Shaping a nanobody against a Halomonas DUF892 protein

The binding site on this DUF892 family protein from Halomonas poses a mixed chemical problem. Its helices and loops place leucines and a phenylalanine among arginines and acidic residues, so a binder must cover nonpolar surface without leaving charges buried and unpaired. All structures and outcomes here are computed predictions, plausible but unverified by measurement.

Target sequence: MTKTEMPMPACPPEMHARPSPADQPLSLTYDHESREMERYRGLALSFLPTRPHVSRLMATLGIECEQRLGALETLAEQLQRRHCLPVTLARRRVLAEQYRLHLFISDDAMASQTLSYALAFAQHSLQFSELMARHCQLTRLDALLARFVDGKRHECRLLEEVRDQTQRAAVGT

Starting nanobody: QLQLVESGGGLVQAGGSMRLSCAASRNIINYLMGWHRQAPGKQRELVAKIDGDITGYADSVKGRFTISRDNTKNTVYLQMNSLKVEDTAVYYCAARDISTADAYWGQGTQVTVSS

The two are predicted to dock like this:
């Protein structure tokens, strides 16, 4: 609760402020990328002790989310829509359940299962960005979302490859 | 590069408390910080993490351990209460740079919990 932003004309009160339907793709995408960033950062720590190459991939995917957040912030500033970006409240909602699931990667079977979940979440994130692109009415947001979609397709391919490599290693032992 | 030095380990009786410290050689605001541990014969595992104000804990330590940070001292802490013999391990501080994905480990501090 630390933002001091100028209210836009017809802006509702801060705790009840909801983006207009036209602004919803911007707001929802920002919240989604924030949650994805936290998820990948958690996975990066979970894999660090025993699977450092997977850990580095997860950290890199978190950096990609951070770059997408930065791009959304820049666009929102240019379009005078910065008030549409969620604040720290959304971060607190995501907290424990998903991060707890990924803290205990104790063997190869759990690592493989966790990678399968990570891929499924990434595939849902791709579908989310495609949906937001279809509902986007803001100037240049559609082009930005198209770039997010392309990047997420690549990220899904990387996760699939690592999942498959981990499954082959587990079977071969 | 980032250097991490753990301290505060030692011998403690079951039911006791201990606080570990991880001193960093530079500002830690741009790092994901975590405490890991490795018991004899087991793989190293994440115990607690802190990302800004967001914390997370392994189920085995939840309610007993608390991670915190003091950015003015470039230090991350692990407060361990109600210690059990199974908490005996070498405890490692780890950091991951949010900008480069580079990871750094401390050299570890031994915690031994006697019955």
């Amino acid at each position: 609760m630390t933002k001091t932003e100028m209210p836009m004309p017809a802006c509702p009160p801060e705790m009840h402020a909801r983006p207009s339907p036209a602004d919803q793709p911007l707001s929802l995408t920002y919240d989604h990328e924030s949650r994805e960033m936290e998820r990948y950062r958690g996975l990066a720590l979970s894999f660090l002790p025993t699977r450092p190459h997977v850990s580095r991939l997860m950290a890199t995917l978190g950096i990609e989310c951070e770059q997408r957040l930065g791009a959304l912030e820049t666009l929102a500033e240019q379009l005078q829509r910065r008030h549409c970006l969620p604040v720290t409240l959304a971060r607190r909602r995501v907290l424990a359940e998903q991060y707890r699931l990924h803290l205990f990667i104790s063997d190869d079977a759990m690592a493989s299962q966790t990678l399968s979940y990570a891929l499924a979440f990434a595939q849902h994130s791709l579908q989310f960005s495609e949906l937001m692109a279809r509902h986007c009415q803001l100037t240049r947001l559609d082009a930005l979302l198209a770039r997010f979609v392309d990047g997420k397709r690549h990220e899904c391919r990387l996760l699939e490859e690592v999942r498959d490599q981990t499954q082959r290693a587990a079977v071969g032992t | 590069q980032l250097q991490l030095v753990e301290s505060g380990g030692g011998l403690v009786q079951a039911g006791g408390s201990m606080r570990l410290s991880c001193a960093a050689s530079r500002n830690i605001i741009n790092y994901l910080m975590g405490w890991h541990r490795q018991a004899p014969g087991k793989q190293r595992e994440l115990v607690a993490k802190i990302d800004g104000d967001i914390t997370g804990y392994a189920d085995s330590v939840k309610g007993r351990f608390t991670i915190s940070r003091d950015n003015t001292k470039n230090t991350v802490y692990l407060q361990m209460n109600s210690l059990k013999v199974e908490d005996t391990a070498v405890y490692y501080c780890a950091a991951r740079d949010i900008s480069t994905a580079d990871a750094y480990w401390g050299q570890g501090t031994q915690v031994t919990v006697s019955s």

Numbering runs sequentially along each chain, not by an antibody scheme. Each step modifies the current lead and is compared with it.

1. Against the target, the S99R variant is predicted to perform better than the starting design. Both side chains, in the binder's CDR3 loop, only graze target Ile63, so the contacts do not explain the gain. S99R is carried forward.

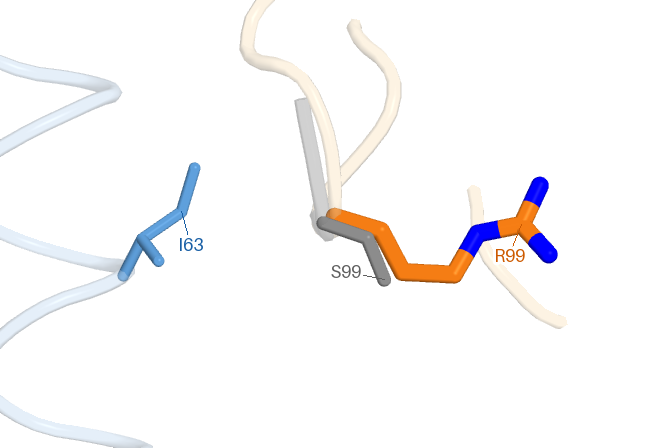
S99R beside target Ile63, with the old side chain gray, the new one orange and the target blue. In every panel, a dashed line is a polar contact in that particular model; the text counts only contacts that most of the models share.

2. Here I54L is examined, and predicted binding is essentially unaffected. Either isomer rests against target Glu38 from CDR2, so moving the branch point appears to matter little in this setting. The current lead keeps Ile54.

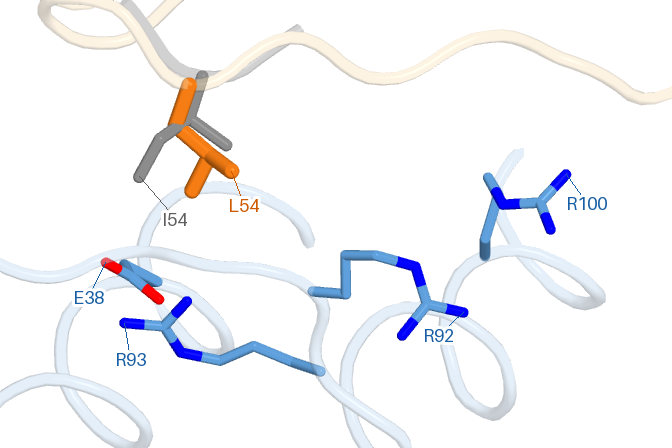
I54L with target Glu38, Arg92, Arg93 and Arg100.

3. For R96E, the computed binding outlook is positive. Like arginine, glutamate at this CDR3 position hydrogen-bonds to target Ser55 and contacts Ala59, and it also reaches target Ala44. Binder Lys49 gains contact with target Phe104, while binder Asp51 loses its packing against target Arg41. An acid plausibly suits this arginine-rich surface better than another positive charge. R96E is kept.

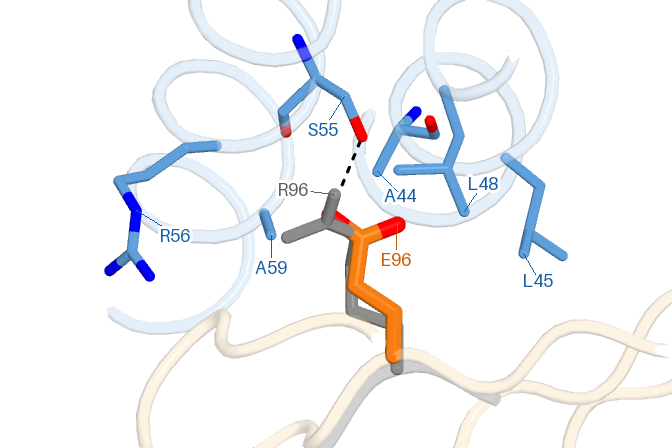
R96E with target Ala44, Ser55, Arg56 and Ala59.

4. With L32W and D51E, the modelled association deteriorates sharply. In the current lead, CDR1 Leu32 lies against target Arg41 and Leu45, and CDR2 Asp51 forms a salt bridge with that arginine. The variant cannot be placed reliably. Both replacements are larger, which suggests crowding, but neither is tested alone. Both are dropped.

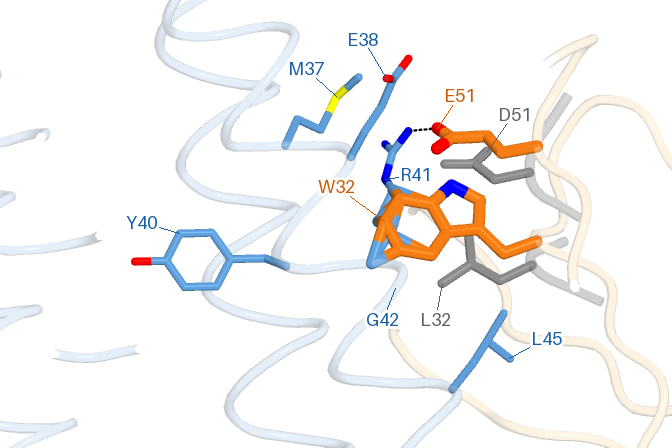
L32W and D51E with target Glu38, Arg41 and Leu45.

5. Under D51N and A94G, predicted affinity falls steeply. Neutral Asn51 trades the binder's salt bridge to target Arg41 for a hydrogen bond to Glu38. In CDR3, Gly94 gives up alanine's faint touch on target Leu48, and binder Ala103 loses that leucine too. Lost charge pairing or a looser backbone could be responsible, and neither change is kept.

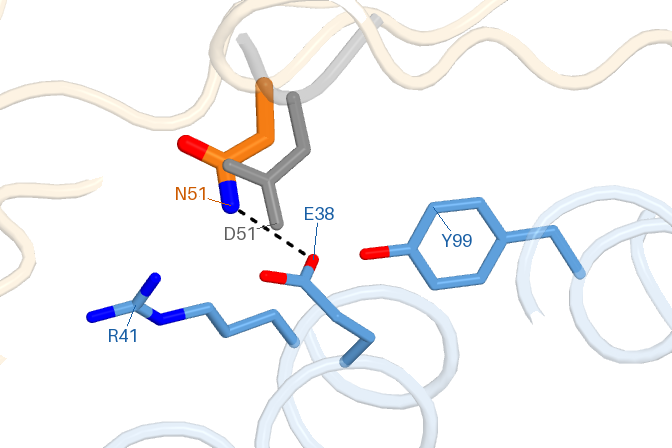
D51N with target Glu38, Arg41 and Tyr99.

6. The variant with K49Y and I54L is predicted to outperform the current lead. In CDR2, Tyr49 retains lysine's contacts with target Gly42, Leu45 and Phe104 and adds Leu95 and Leu103. Binder Leu54 keeps target Glu38 and exchanges Arg92 for Arg93, Val94 and Leu95, while binder Thr55 gains a backbone hydrogen bond to target Arg93. Framework Gln43 and Glu45 also pick up target Asp107 and Ser106. Since I54L alone is neutral in step 2, the aromatic ring filling a nonpolar patch probably drives the gain, although the two may cooperate. Both are carried forward.

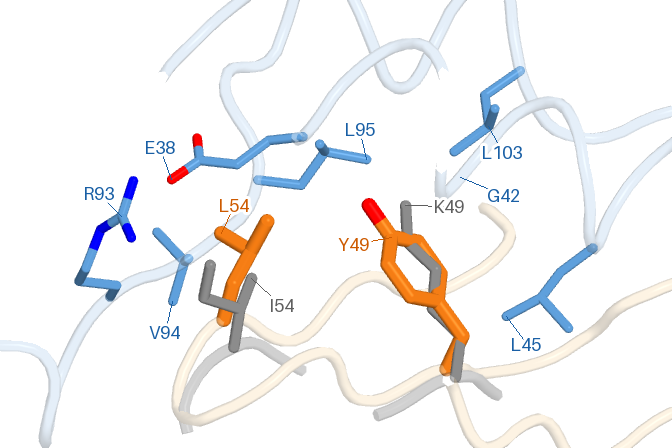
K49Y and I54L with target Gly42, Leu45, Val94, Leu95 and Leu103.

7. Here M33L is examined, and modelled binding stays about the same. Methionine and leucine alike only brush target Leu45 from CDR1, which suggests a minor role at the interface. Met33 stays.

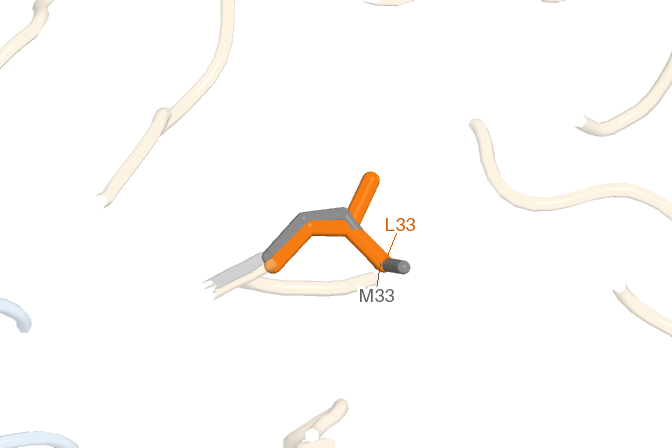
M33L, with no target residue near enough to draw.

8. For A58M, the predicted binding outlook is negative. Methionine in CDR2 meets target Phe104 as alanine does, finding no new partner, while framework Gln43 and Glu45 lose contacts with target Ser106, Asp107 and Asp108. The extra bulk may disturb how the binder sits. Ala58 is retained.

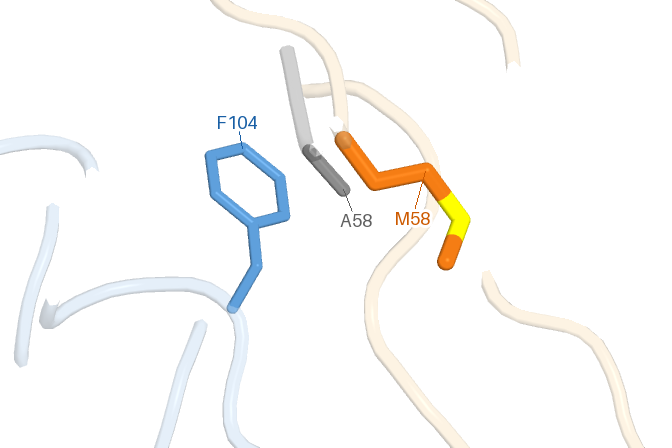
A58M beside target Phe104.

9. With D53I and A101K, the computed association weakens greatly. Beforehand, CDR2 Asp53 touches target Arg91, and CDR3 Ala101 nestles against target Arg56 and Ala59, with a backbone hydrogen bond to that arginine. No dependable arrangement emerges for the variant. A long cation beside target Arg56 is a plausible liability, but D53I may contribute. Both are discarded.

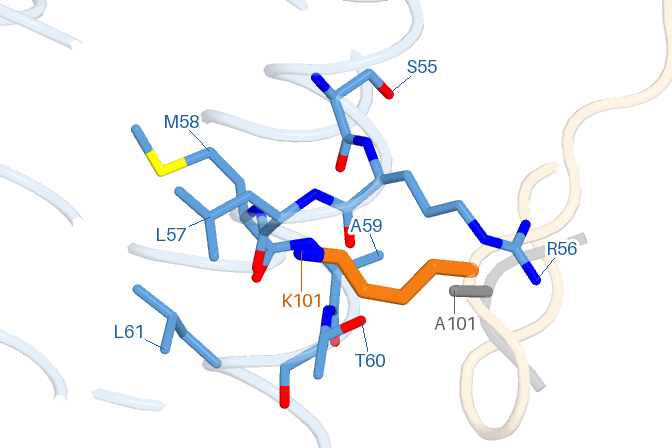
A101K laid onto the earlier design's pose, with target Arg56, Ala59 and Thr60.

10. Under Y57P, predicted affinity moves far downward. CDR2 Tyr57 only skims target Arg100 and Phe104, and proline only skims Leu101, yet binder Tyr49 loses target Gly42 and some framework contacts go as well. Proline restricts the backbone and lacks an amide hydrogen, so it may distort CDR2. Tyr57 remains.

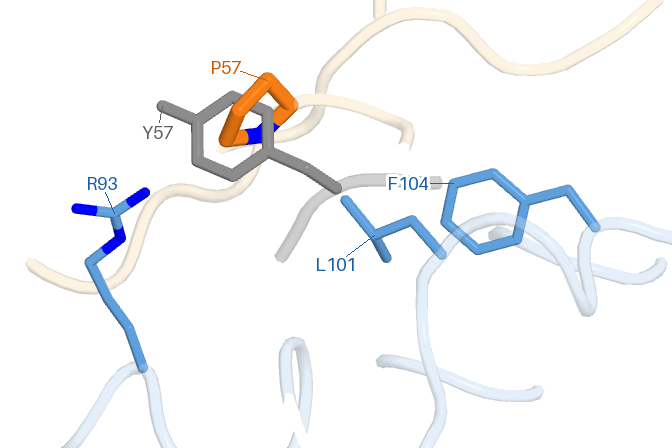
Y57P with target Arg93, Leu101 and Phe104.

11. Against the target, the variant with I98P and D102Q is expected to perform far worse than the current lead. In CDR3, Pro98 still contacts target Arg41, but Gln102 loses aspartate's salt bridge to target Arg56, and the binder shifts position. The missing charge and the stiffened loop are both possible causes. Neither change is adopted.

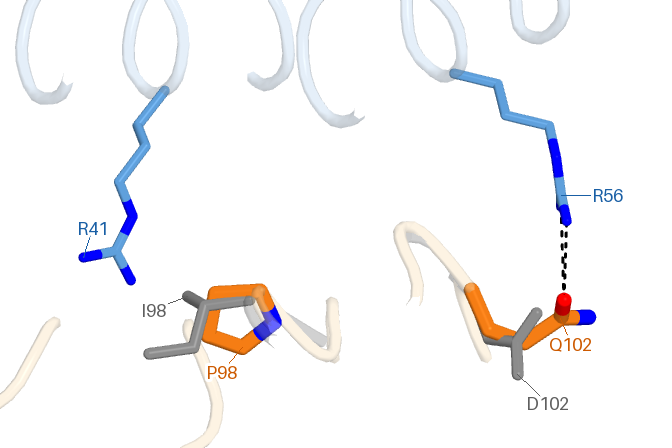
I98P and D102Q with target Arg41 and Arg56.

12. Here I98T is examined, and computed binding is little altered. Threonine, branched like isoleucine, preserves the contact with target Arg41. Binder Thr55 loses its backbone hydrogen bonds to target Arg93 and Leu95 at no evident cost. The current lead keeps Ile98.

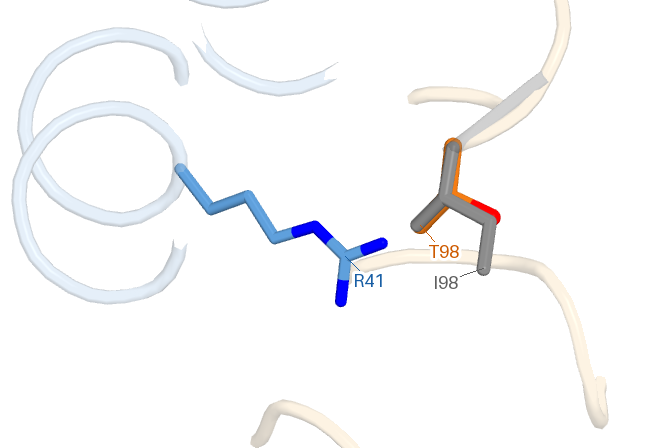
I98T beside target Arg41.

13. For Y49V with A101N, the modelled binding outlook is strongly negative. The variant has no trustworthy placement. Valine is probably too short to span binder Tyr49's patch, including target Leu95, Leu103 and Phe104, while asparagine may crowd target Arg56 and Ala59. Their effects cannot be separated, and both are dropped.

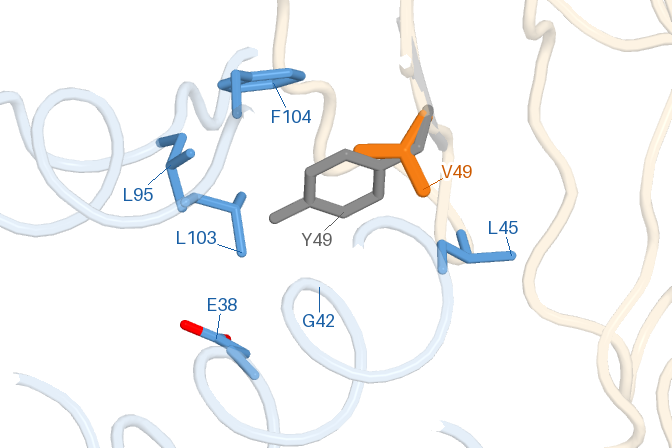
Y49V laid onto the earlier design's pose, with target Leu45, Leu95, Leu103 and Phe104.

14. With A101M, the predicted association deteriorates severely. Alanine's close fit against target Arg56 and Ala59 gives way to a complex that cannot be modelled with confidence. This single change suggests that there is little room against the helix, which could also account for steps 9 and 13. Binder Ala101 stays.

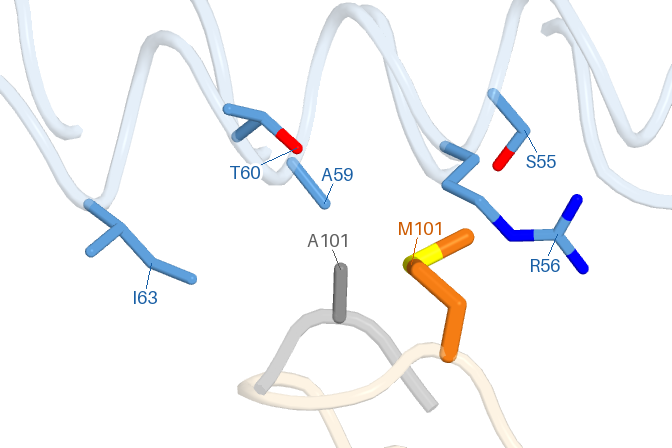
A101M with target Arg56, Ala59, Thr60 and Ile63.

15. Under L54R, computed affinity moves downward. Arginine forms a salt bridge with target Glu38, but gives up leucine's contacts with target Arg93, Val94 and Leu95 and brings positive charge near target Arg92. Some framework contacts also disappear. The new ion pair apparently does not repay the lost packing and the repulsion, so Leu54 is retained.

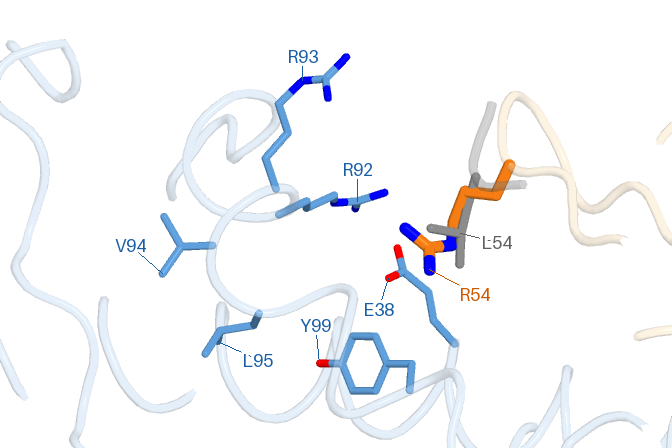
L54R with target Glu38, Arg92, Arg93, Val94 and Leu95.

16. The variant with Y57R and I98V is predicted to perform on par with the current lead. Binder Arg57 grazes target Phe104, and binder Val98 maintains the contact with target Arg41. Framework packing against target Ser106 and Asp107 lapses, so that loss alone is unlikely to explain earlier declines. Tolerance of arginine also supports a backbone explanation for step 10. The current lead stands.

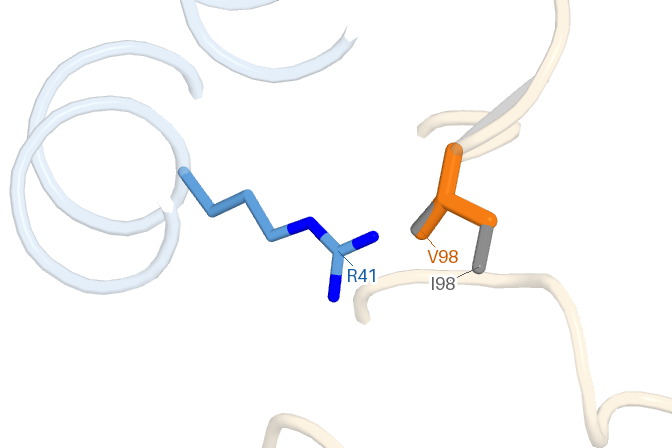
I98V beside target Arg41.

17. Here D102S and A103T are examined, and predicted binding is greatly diminished. In the current lead, CDR3 Asp102 pairs with target Arg56 and its neighbor Ala103 sits against target Leu48. The variant's position is uncertain. Serine removes the charge and threonine adds bulk, either of which could matter. Neither is kept.

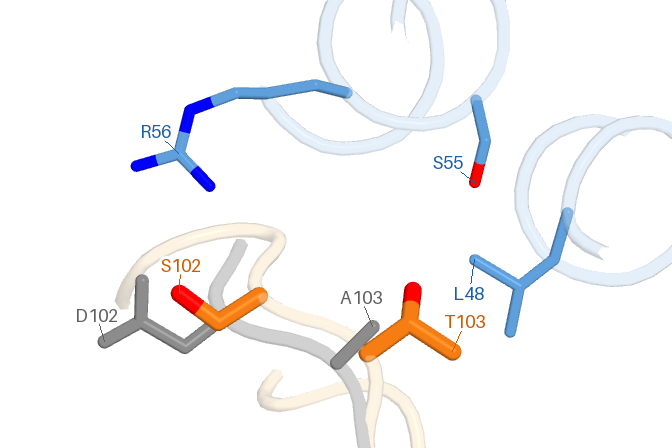
A103T and D102S laid onto the earlier design's pose, with target Leu48, Ser55 and Arg56.

18. For T55Q, the computed binding outlook is neutral. This CDR2 residue bonds to target Arg93 and Leu95 backbone to backbone, which probably explains why either side chain serves. Binder Glu96 picks up a contact with target Ala59 without clear benefit, and Thr55 stays.

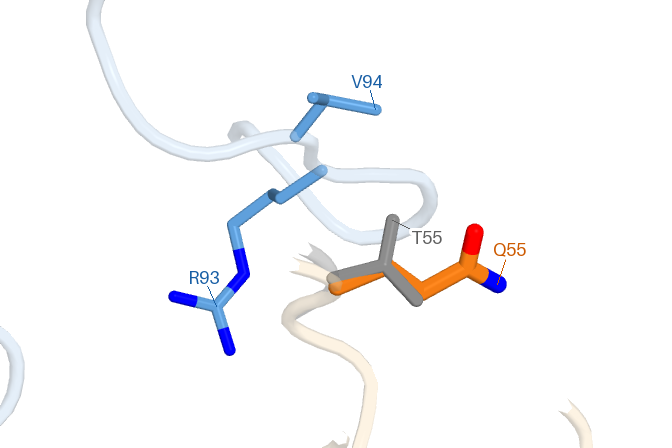
T55Q with target Arg93 and Val94.

The best design overall is the one from step 6. It carries K49Y, I54L, R96E and S99R, has a confidently modelled interface, and is predicted to bind far better than the starting nanobody.

Final sequence: QLQLVESGGGLVQAGGSMRLSCAASRNIINYLMGWHRQAPGKQRELVAYIDGDLTGYADSVKGRFTISRDNTKNTVYLQMNSLKVEDTAVYYCAAEDIRTADAYWGQGTQVTVSS

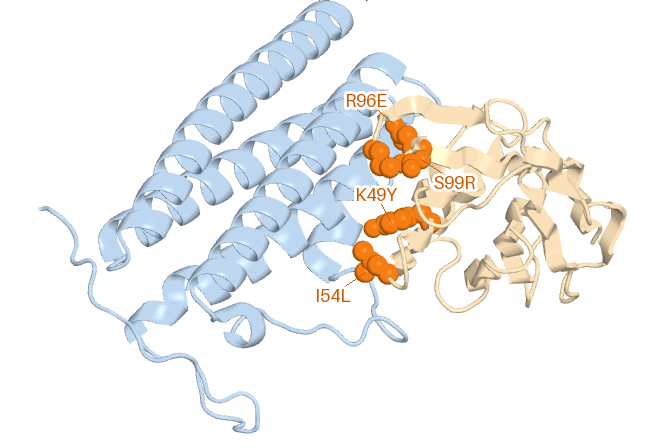
The final complex, with the target pale blue, the binder pale orange and the side chains that differ from the start as orange spheres.

For this target, the predictions favor nonpolar packing flanked by acids. In CDR2, they favor tyrosine at binder position 49, covering target Leu45, Leu95, Leu103 and Phe104, together with leucine at 54 along the adjoining target loop. Binder Leu32, Leu46 and Trp105 extend the packing across target Leu45, Leu48 and Pro49. Binder Asp51 and Asp102 pair with target Arg41 and Arg56 and appear worth preserving, although each is changed only alongside another residue. Glutamate is preferred to arginine at binder position 96, while arginine at 99 helps for reasons the contacts leave open.

The predictions also favor keeping alanine at binder positions 58 and, above all, 101, whereas positions 33, 55, 57 and 98 accept some variation. They weigh against proline at 57, against enlarging 32 and 51 together, and against an arginine at 54 that gains a salt bridge at the expense of packing.